# Nanobody replacements against an ArsR-type domain protein

The target is an HTH arsR-type domain-containing protein from Lactobacillales.

Target sequence: MNYDELSDVLKVIADPNRLKILELISCEGLKACEILENFHFSQPTLSYHMKLLYSSGLVHKSRQGRWIFYRLNDQRVDQVKEMFQQVFGADQSRCLCQEIRLQEAER

Starting nanobody, numbered sequentially rather than by an antibody scheme: QVQLQESGGGLVQAGGSLRLSCAASGSDISENDAGWYRQAPGKEREFVATIRMLGFTEYADSVKGRFTISRDNAKNTVYLQMNSLKPEDTAVYYCAVIEFGDDDYADDIYYWGQGTQVTVSS

This is the structural model for those sequences.
């Protein structure tokens, strides 16, 4: 598990606006202007949010004519879901807390 | 001023390995995406690999499983590990630093290195 990578991605999605953006584009992608219509903030503010979402890998962007189009990156979404599940998985064959107790018993 | 310096190219036998390095100055690679592209004689420049700011990597189908992109933010350097090289991998390899386009109509901004020749003999 790469805790730094997961933490960085979770920090990106820990924002109400970015969660709403992800939900808006979850069925099919949208142009930046279509996303912006759902908010009361400016285009530069949307660009800030989209840069963070893009940097995390959670969204793809593409040019369609003269417009930028955003959609979910299903591969990365699945990676992040799996990493997050591992933090809470109690029925893995060997869990981290069991390994820590074995190490402390051997001191 | 963004400057990119590639190194590590050369002549190698098929099946061999090379590691390309790209040292950046004037730009912080920890805050940008980075990538590798290549251009064979008589062909257009083609995508090889990218690494996004927070670690997501993508590869061209022709190199998946053989090439690995990575970066060392402390050295401001991006790498391409190339294994199981084939004659078809012969090309000039270009490092790119990619700045996110800031509005509805802005393309990303690419900064390119000078390129390093990789030649794979059969």
């Amino acid at each position: 598990m790469n805790y730094d990578e997961l933490s960085d991605v979770l920090k990106v999605i820990a924002d109400p606006n970015r969660l709403k953006i992800l939900e808006l584009i979850s069925c099919e992608g949208l142009k930046a202007c279509e996303i912006l219509e759902n908010f009361h903030f400016s285009q530069p503010t949307l660009s800030y949010h989209m840069k963070l979402l893009y940097s995390s890998g959670l969204v793809h962007k593409s040019r369609q004519g003269r417009w930028i189009f955003y959609r979910l990156n299903d591969q990365r979404v699945d990676q992040v879901k799996e990493m997050f599940q591992q933090v809470f998985g109690a029925d893995q064959s060997r869990c981290l807390c069991q390994e820590i107790r074995l190490q402390e018993a051997e001191r | 001023q963004v400057q990119l310096q590639e190194s590590g190219g050369g002549l190698v036998q098929a099946g061999g390995s090379l590691r390309l390095s790209c040292a950046a100055s004037g730009s912080d690679i920890s805050e940008n995406d980075a990538g590798w592209y290549r251009q064979a004689p008589g062909k257009e420049r083609e995508f090889v690999a990218t690494i996004r700011m927070l670690g997501f990597t993508e590869y061209a189908d022709s190199v998946k499983g053989r090439f690995t992109i990575s970066r060392d933010n402390a050295k401001n350097t991006v790498y391409l590990q190339m294994n199981s090289l084939k004659p078809e991998d012969t090309a000039v390899y270009y490092c790119a630093v990619i700045e996110f386009g800031d509005d509805d109509y802005a393309d990303d901004i690419y900064y390119w290195g000078q390129g390093t020749q990789v030649t794979v003999s059969s």

All structures and binding outcomes here are computed, not measured.

## Trial 1: E58W, D103S and D104P

What E58W, D103S and D104P do to predicted binding is weaken it. In CDR3, binder D104 rests against target A32 and Q43 and shares a backbone hydrogen bond with I68. Proline, which has no backbone NH, loses that bond and instead meets target Q43, L46, S47 and Y70. Binder S103 stays peripheral and W58 reaches target Q75, but binder R52 and Y105 let go of target H60 and W67, respectively. These losses may outweigh the new contacts. The starting design remains the current lead.

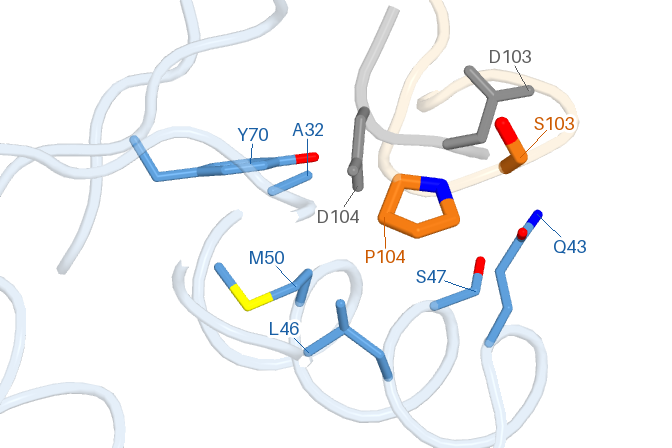
D104P and D103S near target A32, Q43 and Y70, with the old binder laid onto the new pose (old side chains gray, new ones orange, target residues blue). These views use one predicted model apiece and draw its polar contacts as dashes; the description keeps to bonds found in a majority of the models.

## Trial 2: F56K, F100W and D104L

The computed effect of F56K, F100W and D104L on binding is strongly unfavorable. Binder F56 lies across target G57, N73, Q75 and R76, and lysine exchanges that packing for a positive charge beside R76. Binder W100 adds hydrogen bonds to target S47, while binder L104 touches A32, C33 and Q43 without the I68 bond. Repulsion may be unsettling CDR2, since binder R52 also loses target G57, V59 and H60.

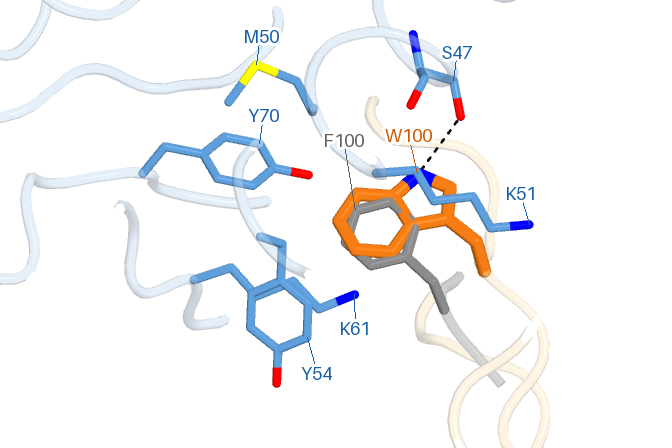
F100W among target S47, M50, K51, Y54, K61 and Y70.

## Trial 3: E31R, G101K and D107E

The variant with E31R, G101K and D107E shows poorer predicted binding. Binder E31 and G101 only graze the target, and their basic successors find no lasting partner. Binder D107 forms a salt bridge with target R63, which glutamate fails to keep here despite its identical charge. Packing against target M50 and W67 also goes, so several losses may contribute.

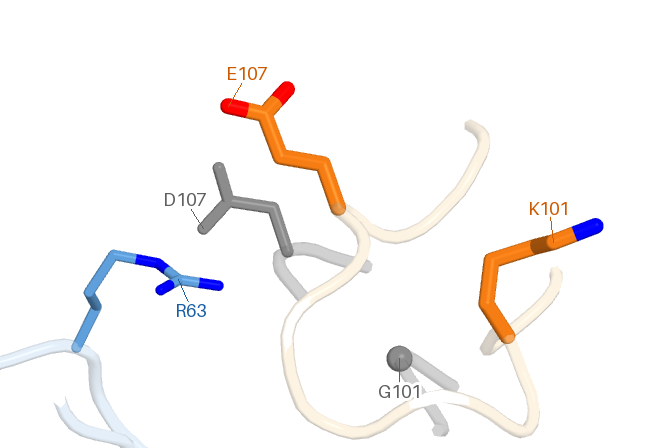
D107E and G101K, shown with target R63.

## Trial 4: R52K, F56L and F100R

The binder receives R52K, F56L and F100R, and the predicted outcome is a steep decline in binding. Binder R52 hydrogen-bonds to target H60 and to the backbone of Y54 and V59, a network that lysine's single amine is poorly equipped to copy. Both replaced phenylalanines supply broad ring packing. The variant cannot be placed reliably on the target, so its own contacts are unknown.

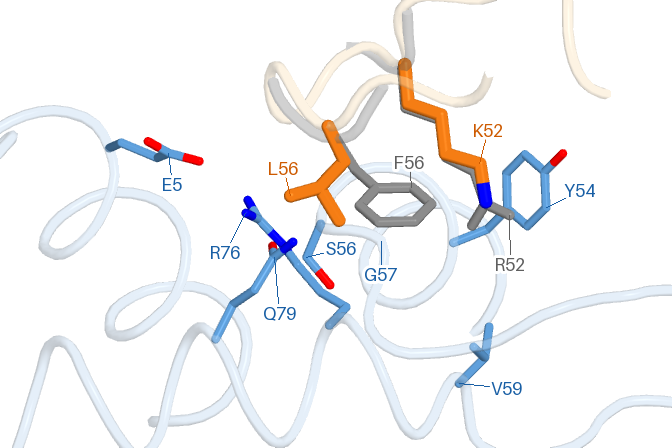
F56L and R52K laid onto the earlier design's pose, near target Y54, G57, V59 and R76.

## Trial 5: D33E and F100V

Together, D33E and F100V strengthen modelled binding. In CDR1, binder D33 scarcely reaches target Y54, whereas glutamate, one methylene longer, lies against it and makes a hydrogen bond. Binder V100 keeps target Y54 and K61 but gives up phenylalanine's contacts with M50, K51 and Y70. The added reach is a plausible source of the gain, although neither replacement is tested alone. This variant becomes the current lead.

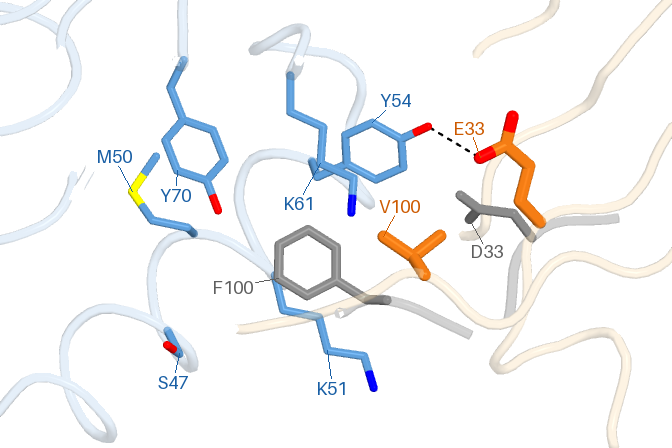
F100V and D33E with target M50, K51, Y54, K61 and Y70.

## Trial 6: L54A and D107G

For L54A and D107G, the expected effect on binding is very unfavorable. Binder L54 fits against target D8, S55 and S56, and its backbone bonds to S55 and R76. Alanine retains only the S55 contacts, and nearby binder F56 slips from target N73 and Q75. Glycine meanwhile removes the salt bridge to target R63. Trimming side chains thus appears to loosen both CDR2 and CDR3.

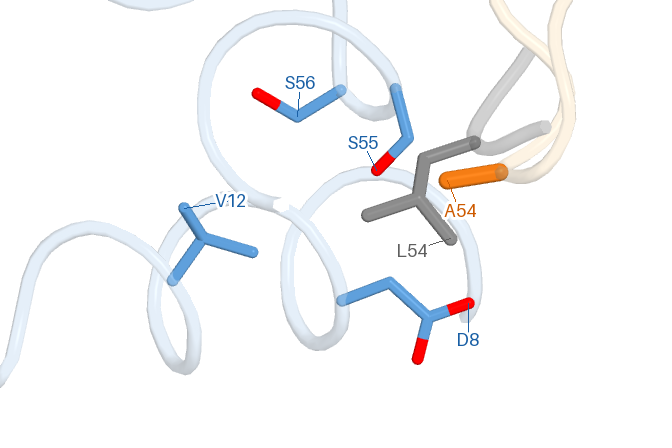
L54A beside target D8, V12, S55 and S56.

## Trial 7: V100Y, D102E and D104L

The variant carrying V100Y, D102E and D104L shows essentially unchanged predicted binding. In the current lead, binder D104 makes just a backbone hydrogen bond to target R63. Leucine instead nestles among target A32, Q43, L46, S47 and W67 and pairs with the I68 backbone. Binder Y100 adds a hydrogen bond to target Y70, and binder E102 keeps the backbone bond to S47. The contacts do not explain why this richer interface brings no gain, and the replacements are not kept.

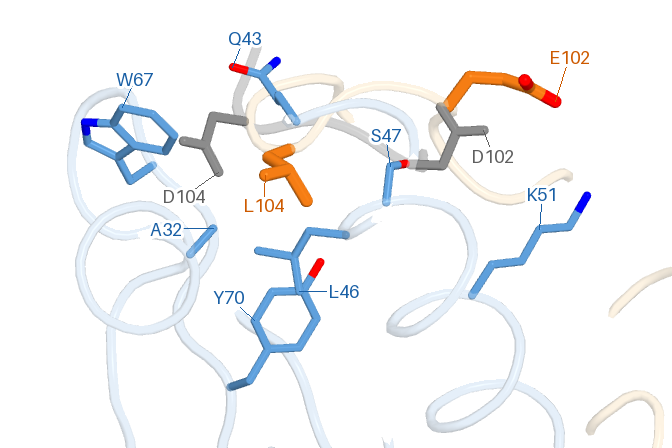
D104L and D102E with target A32, Q43, L46, S47, K51 and W67.

## Trial 8: M53S and V100L

M53S and V100L are introduced, and the computed outcome is little change in binding. Serine gives up most of methionine's contact with target S55. Binder L100 stays on target Y54 while trading K61 for K51, and binder D104 gains a hydrogen bond to target Q43. Both positions seem to allow some variation, unless opposing effects cancel. The current lead stands.

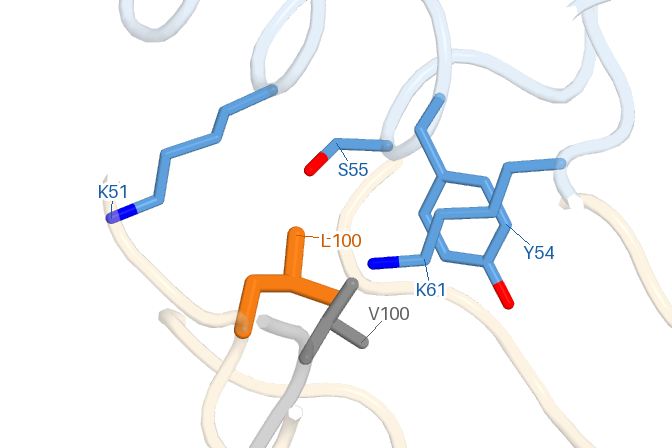
V100L near target K51, Y54, S55 and K61.

## Trial 9: R52N, D102S and Y105H

What R52N, D102S and Y105H do to expected binding is weaken it greatly. No dependable bound arrangement emerges, so only the old contacts offer clues. Asparagine is probably too short to span target Y54, V59 and H60 as arginine does, and histidine offers target W67 a smaller ring. Binder D102 bonds to target S47 through its backbone, which serine could in principle preserve.

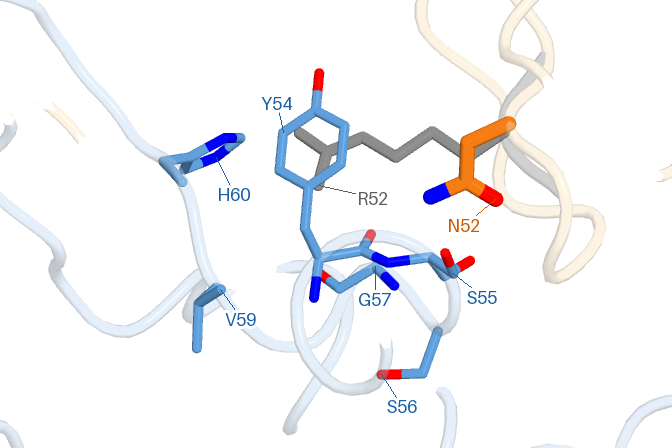
R52N laid onto the earlier design's pose, with target Y54, G57, V59 and H60.

## Trial 10: R52L and G55P

The predicted effect of R52L and G55P on binding is sharply unfavorable. Leucine's side chain cannot make arginine's hydrogen bonds. Binder G55 only brushes target E5 and R76, but proline restricts the backbone and could distort CDR2. Both explanations are tentative because the variant's position on the target is uncertain.

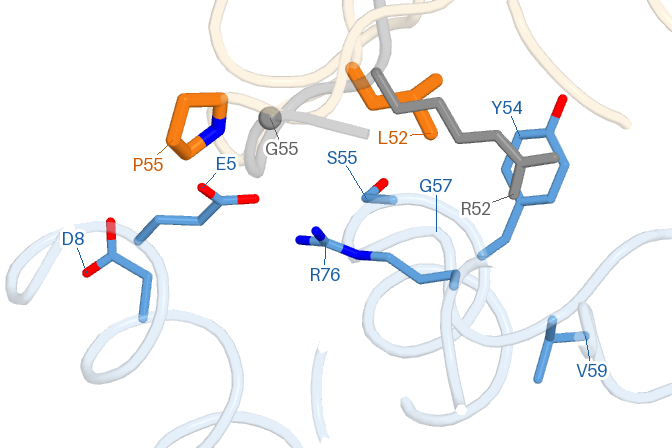
R52L and G55P with target E5, Y54, G57, V59 and R76.

## Trial 11: R52P, M53R and L54R

The R52P, M53R and L54R variant shows far poorer modelled binding. This binder stretch normally follows target Y54 through G57, using both packing and hydrogen bonds. Proline removes the donors at position 52, and arginines placed further along apparently cannot compensate. The prediction settles on no trustworthy complex from which to read new contacts.

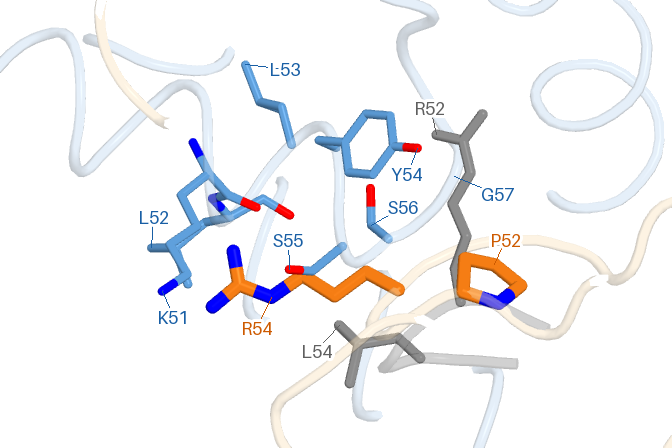
L54R and R52P laid onto the earlier design's pose, along target K51 through G57.

## Trial 12: L54P, F56W and Y105H

The binder takes on L54P, F56W and Y105H, and predicted binding falls steeply. Proline may disrupt the backbone pairing of binder L54 with target S55. Tryptophan may crowd the surface around target G57 and R76, while histidine changes the ring facing target W67. With no reliable placement of the variant, these possibilities remain open.

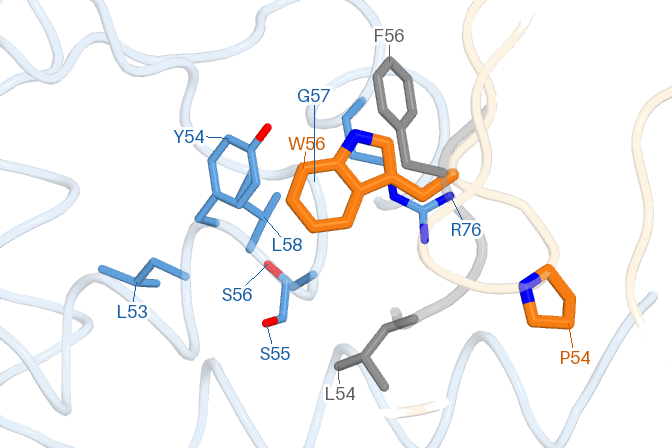
F56W and L54P laid onto the earlier design's pose, near target S55, S56, G57 and R76.

## Trial 13: E33M, E58H and D102N

In combination, E33M, E58H and D102N greatly weaken computed binding. Methionine has length but no carboxylate, and it loses the hydrogen bond and close fit to target Y54. Binder H58 finds no stable partner. Binder N102 touches target K51 and shifts its backbone bond from S47 to Y70. Removing acidic groups may also be costly against a site rich in lysine and arginine.

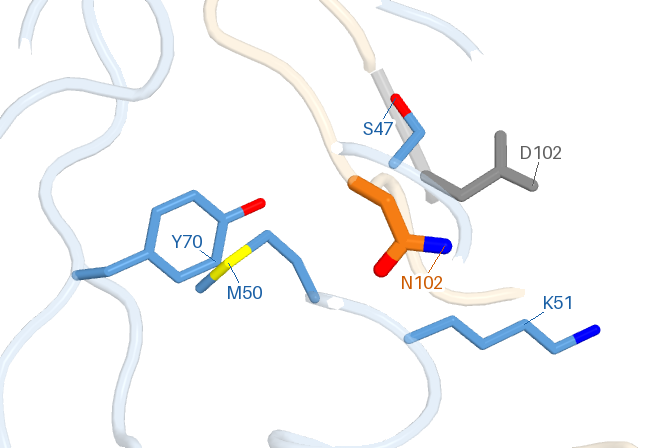
D102N with target S47, M50, K51 and Y70.

## Trial 14: F56Y, D103T and D104L

The modelled effect of F56Y, D103T and D104L on binding is favorable. Binder Y56 keeps its ring against target G57, N73 and R76, leaves Q75 and Q79, and adds a hydrogen bond to N73. Binder T103 stays at the margin. Binder L104 settles among target A32, Q43, L46, S47, M50 and W67, a partly hydrophobic patch suited to leucine, and bonds to the I68 backbone.

D104L also appears in trials 2 and 7 without a net gain, so the credit belongs to the combination. All three replacements pass into the current lead.

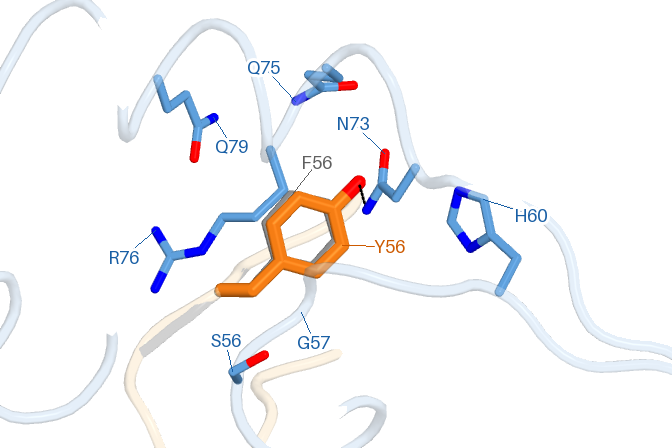
F56Y among target G57, N73, Q75, R76 and Q79.

## Trial 15: Y56F, Y105L and D108Q

The variant with Y56F, Y105L and D108Q shows much poorer predicted binding. Phenylalanine lacks the hydroxyl for bonding to target N73. Binder L105 loses tyrosine's packing against target W67 and its backbone bond to R63, and neutral Q108 cannot keep the salt bridge to target K61. Binder D107 also parts from target R63, suggesting a wider loosening of CDR3.

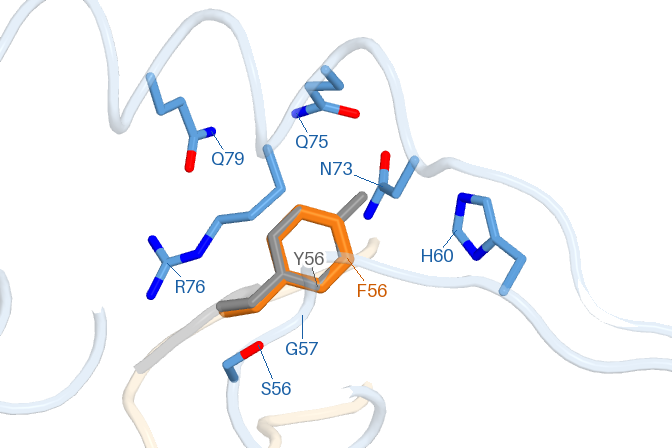
Y56F with target G57, N73, Q75 and R76.

## Trial 16: G55N and Y56F

G55N and Y56F are made in the binder, and the expected outcome is a decline in binding. The hydrogen bond to target N73 disappears again, and binder N55 makes no lasting contact. Its neighbor L54 loses target D8 and the backbone bond to R76. Glycine may permit a loop shape that seats L54, though its role cannot be separated from that of the missing hydroxyl.

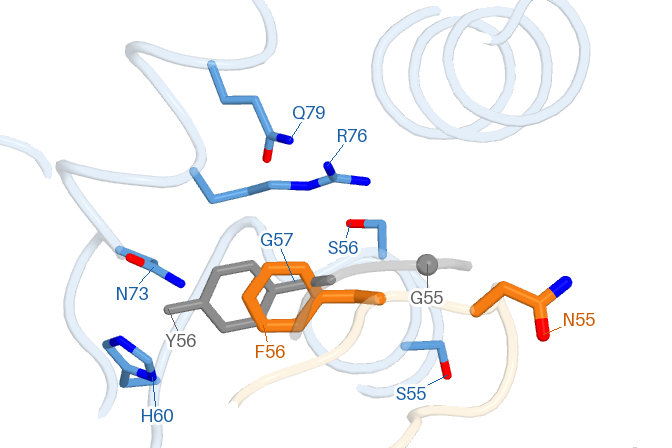
Y56F and G55N near target S56, G57, N73 and R76.

## Trial 17: E33F, L104V and D107E

What E33F, L104V and D107E do to predicted binding is weaken it severely. Binder F33 lies against target Y54 and S55 but supplies no hydrogen bond. The shorter V104 keeps only target A32 and Q43, and neighboring binder residues lose target S47 and W67. Binder E107 does hold the salt bridge to target R63 this time, which points toward the other replacements as likelier causes.

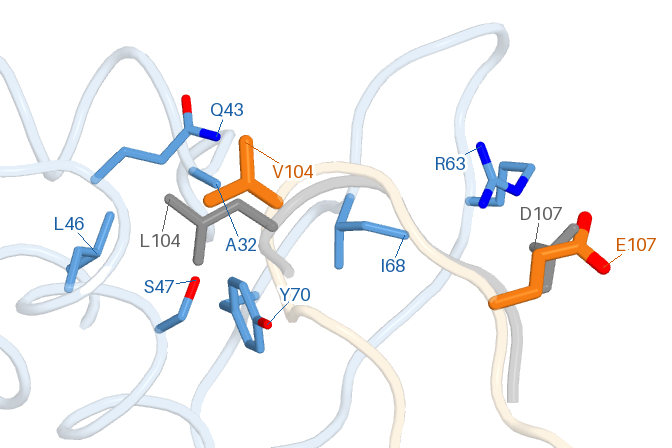
L104V and D107E with target A32, Q43, L46, R63 and I68.

## Trial 18: L104R and D107T

For L104R and D107T, the computed effect on binding is unfavorable. Arginine retains only target Q43 from leucine's patch, perhaps because its charge suits the nonpolar surface of L46 and M50 poorly. Threonine forfeits the salt bridge to target R63. Binder T103 picks up target Q43 and S47, apparently too little to compensate.

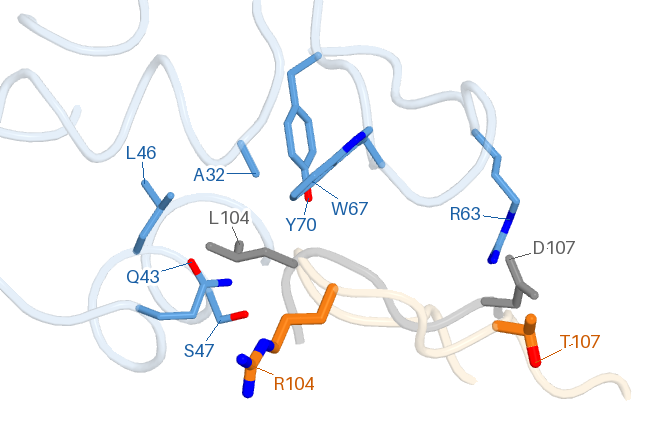
L104R and D107T with target Q43, L46, S47, R63 and W67.

## Trial 19: E33I, R52L and D102W

The E33I, R52L and D102W variant shows far poorer expected binding. Binder I33 touches target Y54 without a hydrogen bond, and binder L52 only skims the surface that arginine holds. Nearby binder L54 loses its backbone bonds to target S55 and R76. Binder W102 leans on target K51 and Y54, but sacrifices the salt bridge that D102 makes to K51 in the current lead. Nonpolar contact seems a poor substitute for these polar interactions.

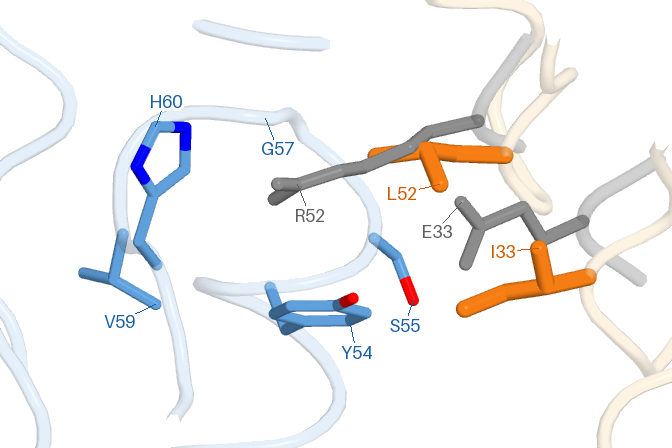
R52L and E33I beside target Y54, S55, G57, V59 and H60.

## The final design

The best design overall comes from trial 14. It carries D33E, F56Y, F100V, D103T and D104L, is predicted to bind far better than the starting nanobody, and has a confidently modelled interface.

Final sequence: QVQLQESGGGLVQAGGSLRLSCAASGSDISENEAGWYRQAPGKEREFVATIRMLGYTEYADSVKGRFTISRDNAKNTVYLQMNSLKPEDTAVYYCAVIEVGDTLYADDIYYWGQGTQVTVSS

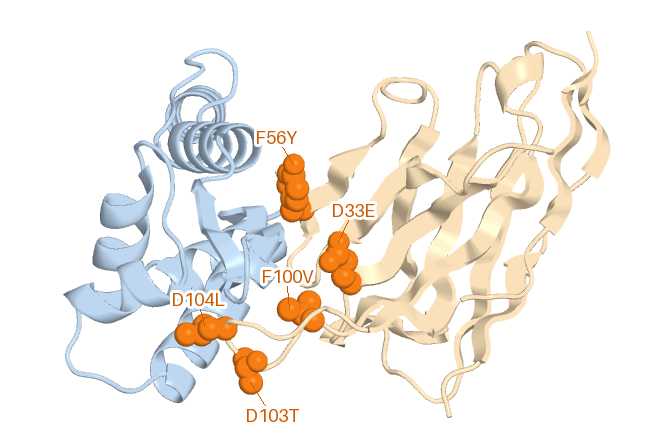
The whole final complex, with the target pale blue, the binder pale orange and the side chains that differ from the start as orange spheres.

## What this target wants from a binder

Every trial combines replacements, so preferences at single positions are inferences. Around target Y54, the predictions favor long polar side chains: glutamate at binder position 33 and arginine at 52, which also reaches target V59 and H60. Every variant lacking either E33 or R52 after inheriting it fares much worse. Elsewhere in CDR2, they favor leucine at 54 against target S55, glycine at 55, and tyrosine at 56 for ring packing plus a hydrogen bond to target N73.

In CDR3, the predictions favor leucine at 104 in the patch around target L46 and M50, and tyrosine at 105 against target W67. Binder aspartates at 102, 107 and 108 pair with target K51, R63 and K61, respectively. Binder positions 53 and 103 appear more permissive, and valine at 100 is enough to contact target Y54.

The predictions argue against proline in CDR2, positive charge facing target R76, shortening the binder leucines at 54 and 104, and trading hydrogen bonds or salt bridges for hydrophobic bulk.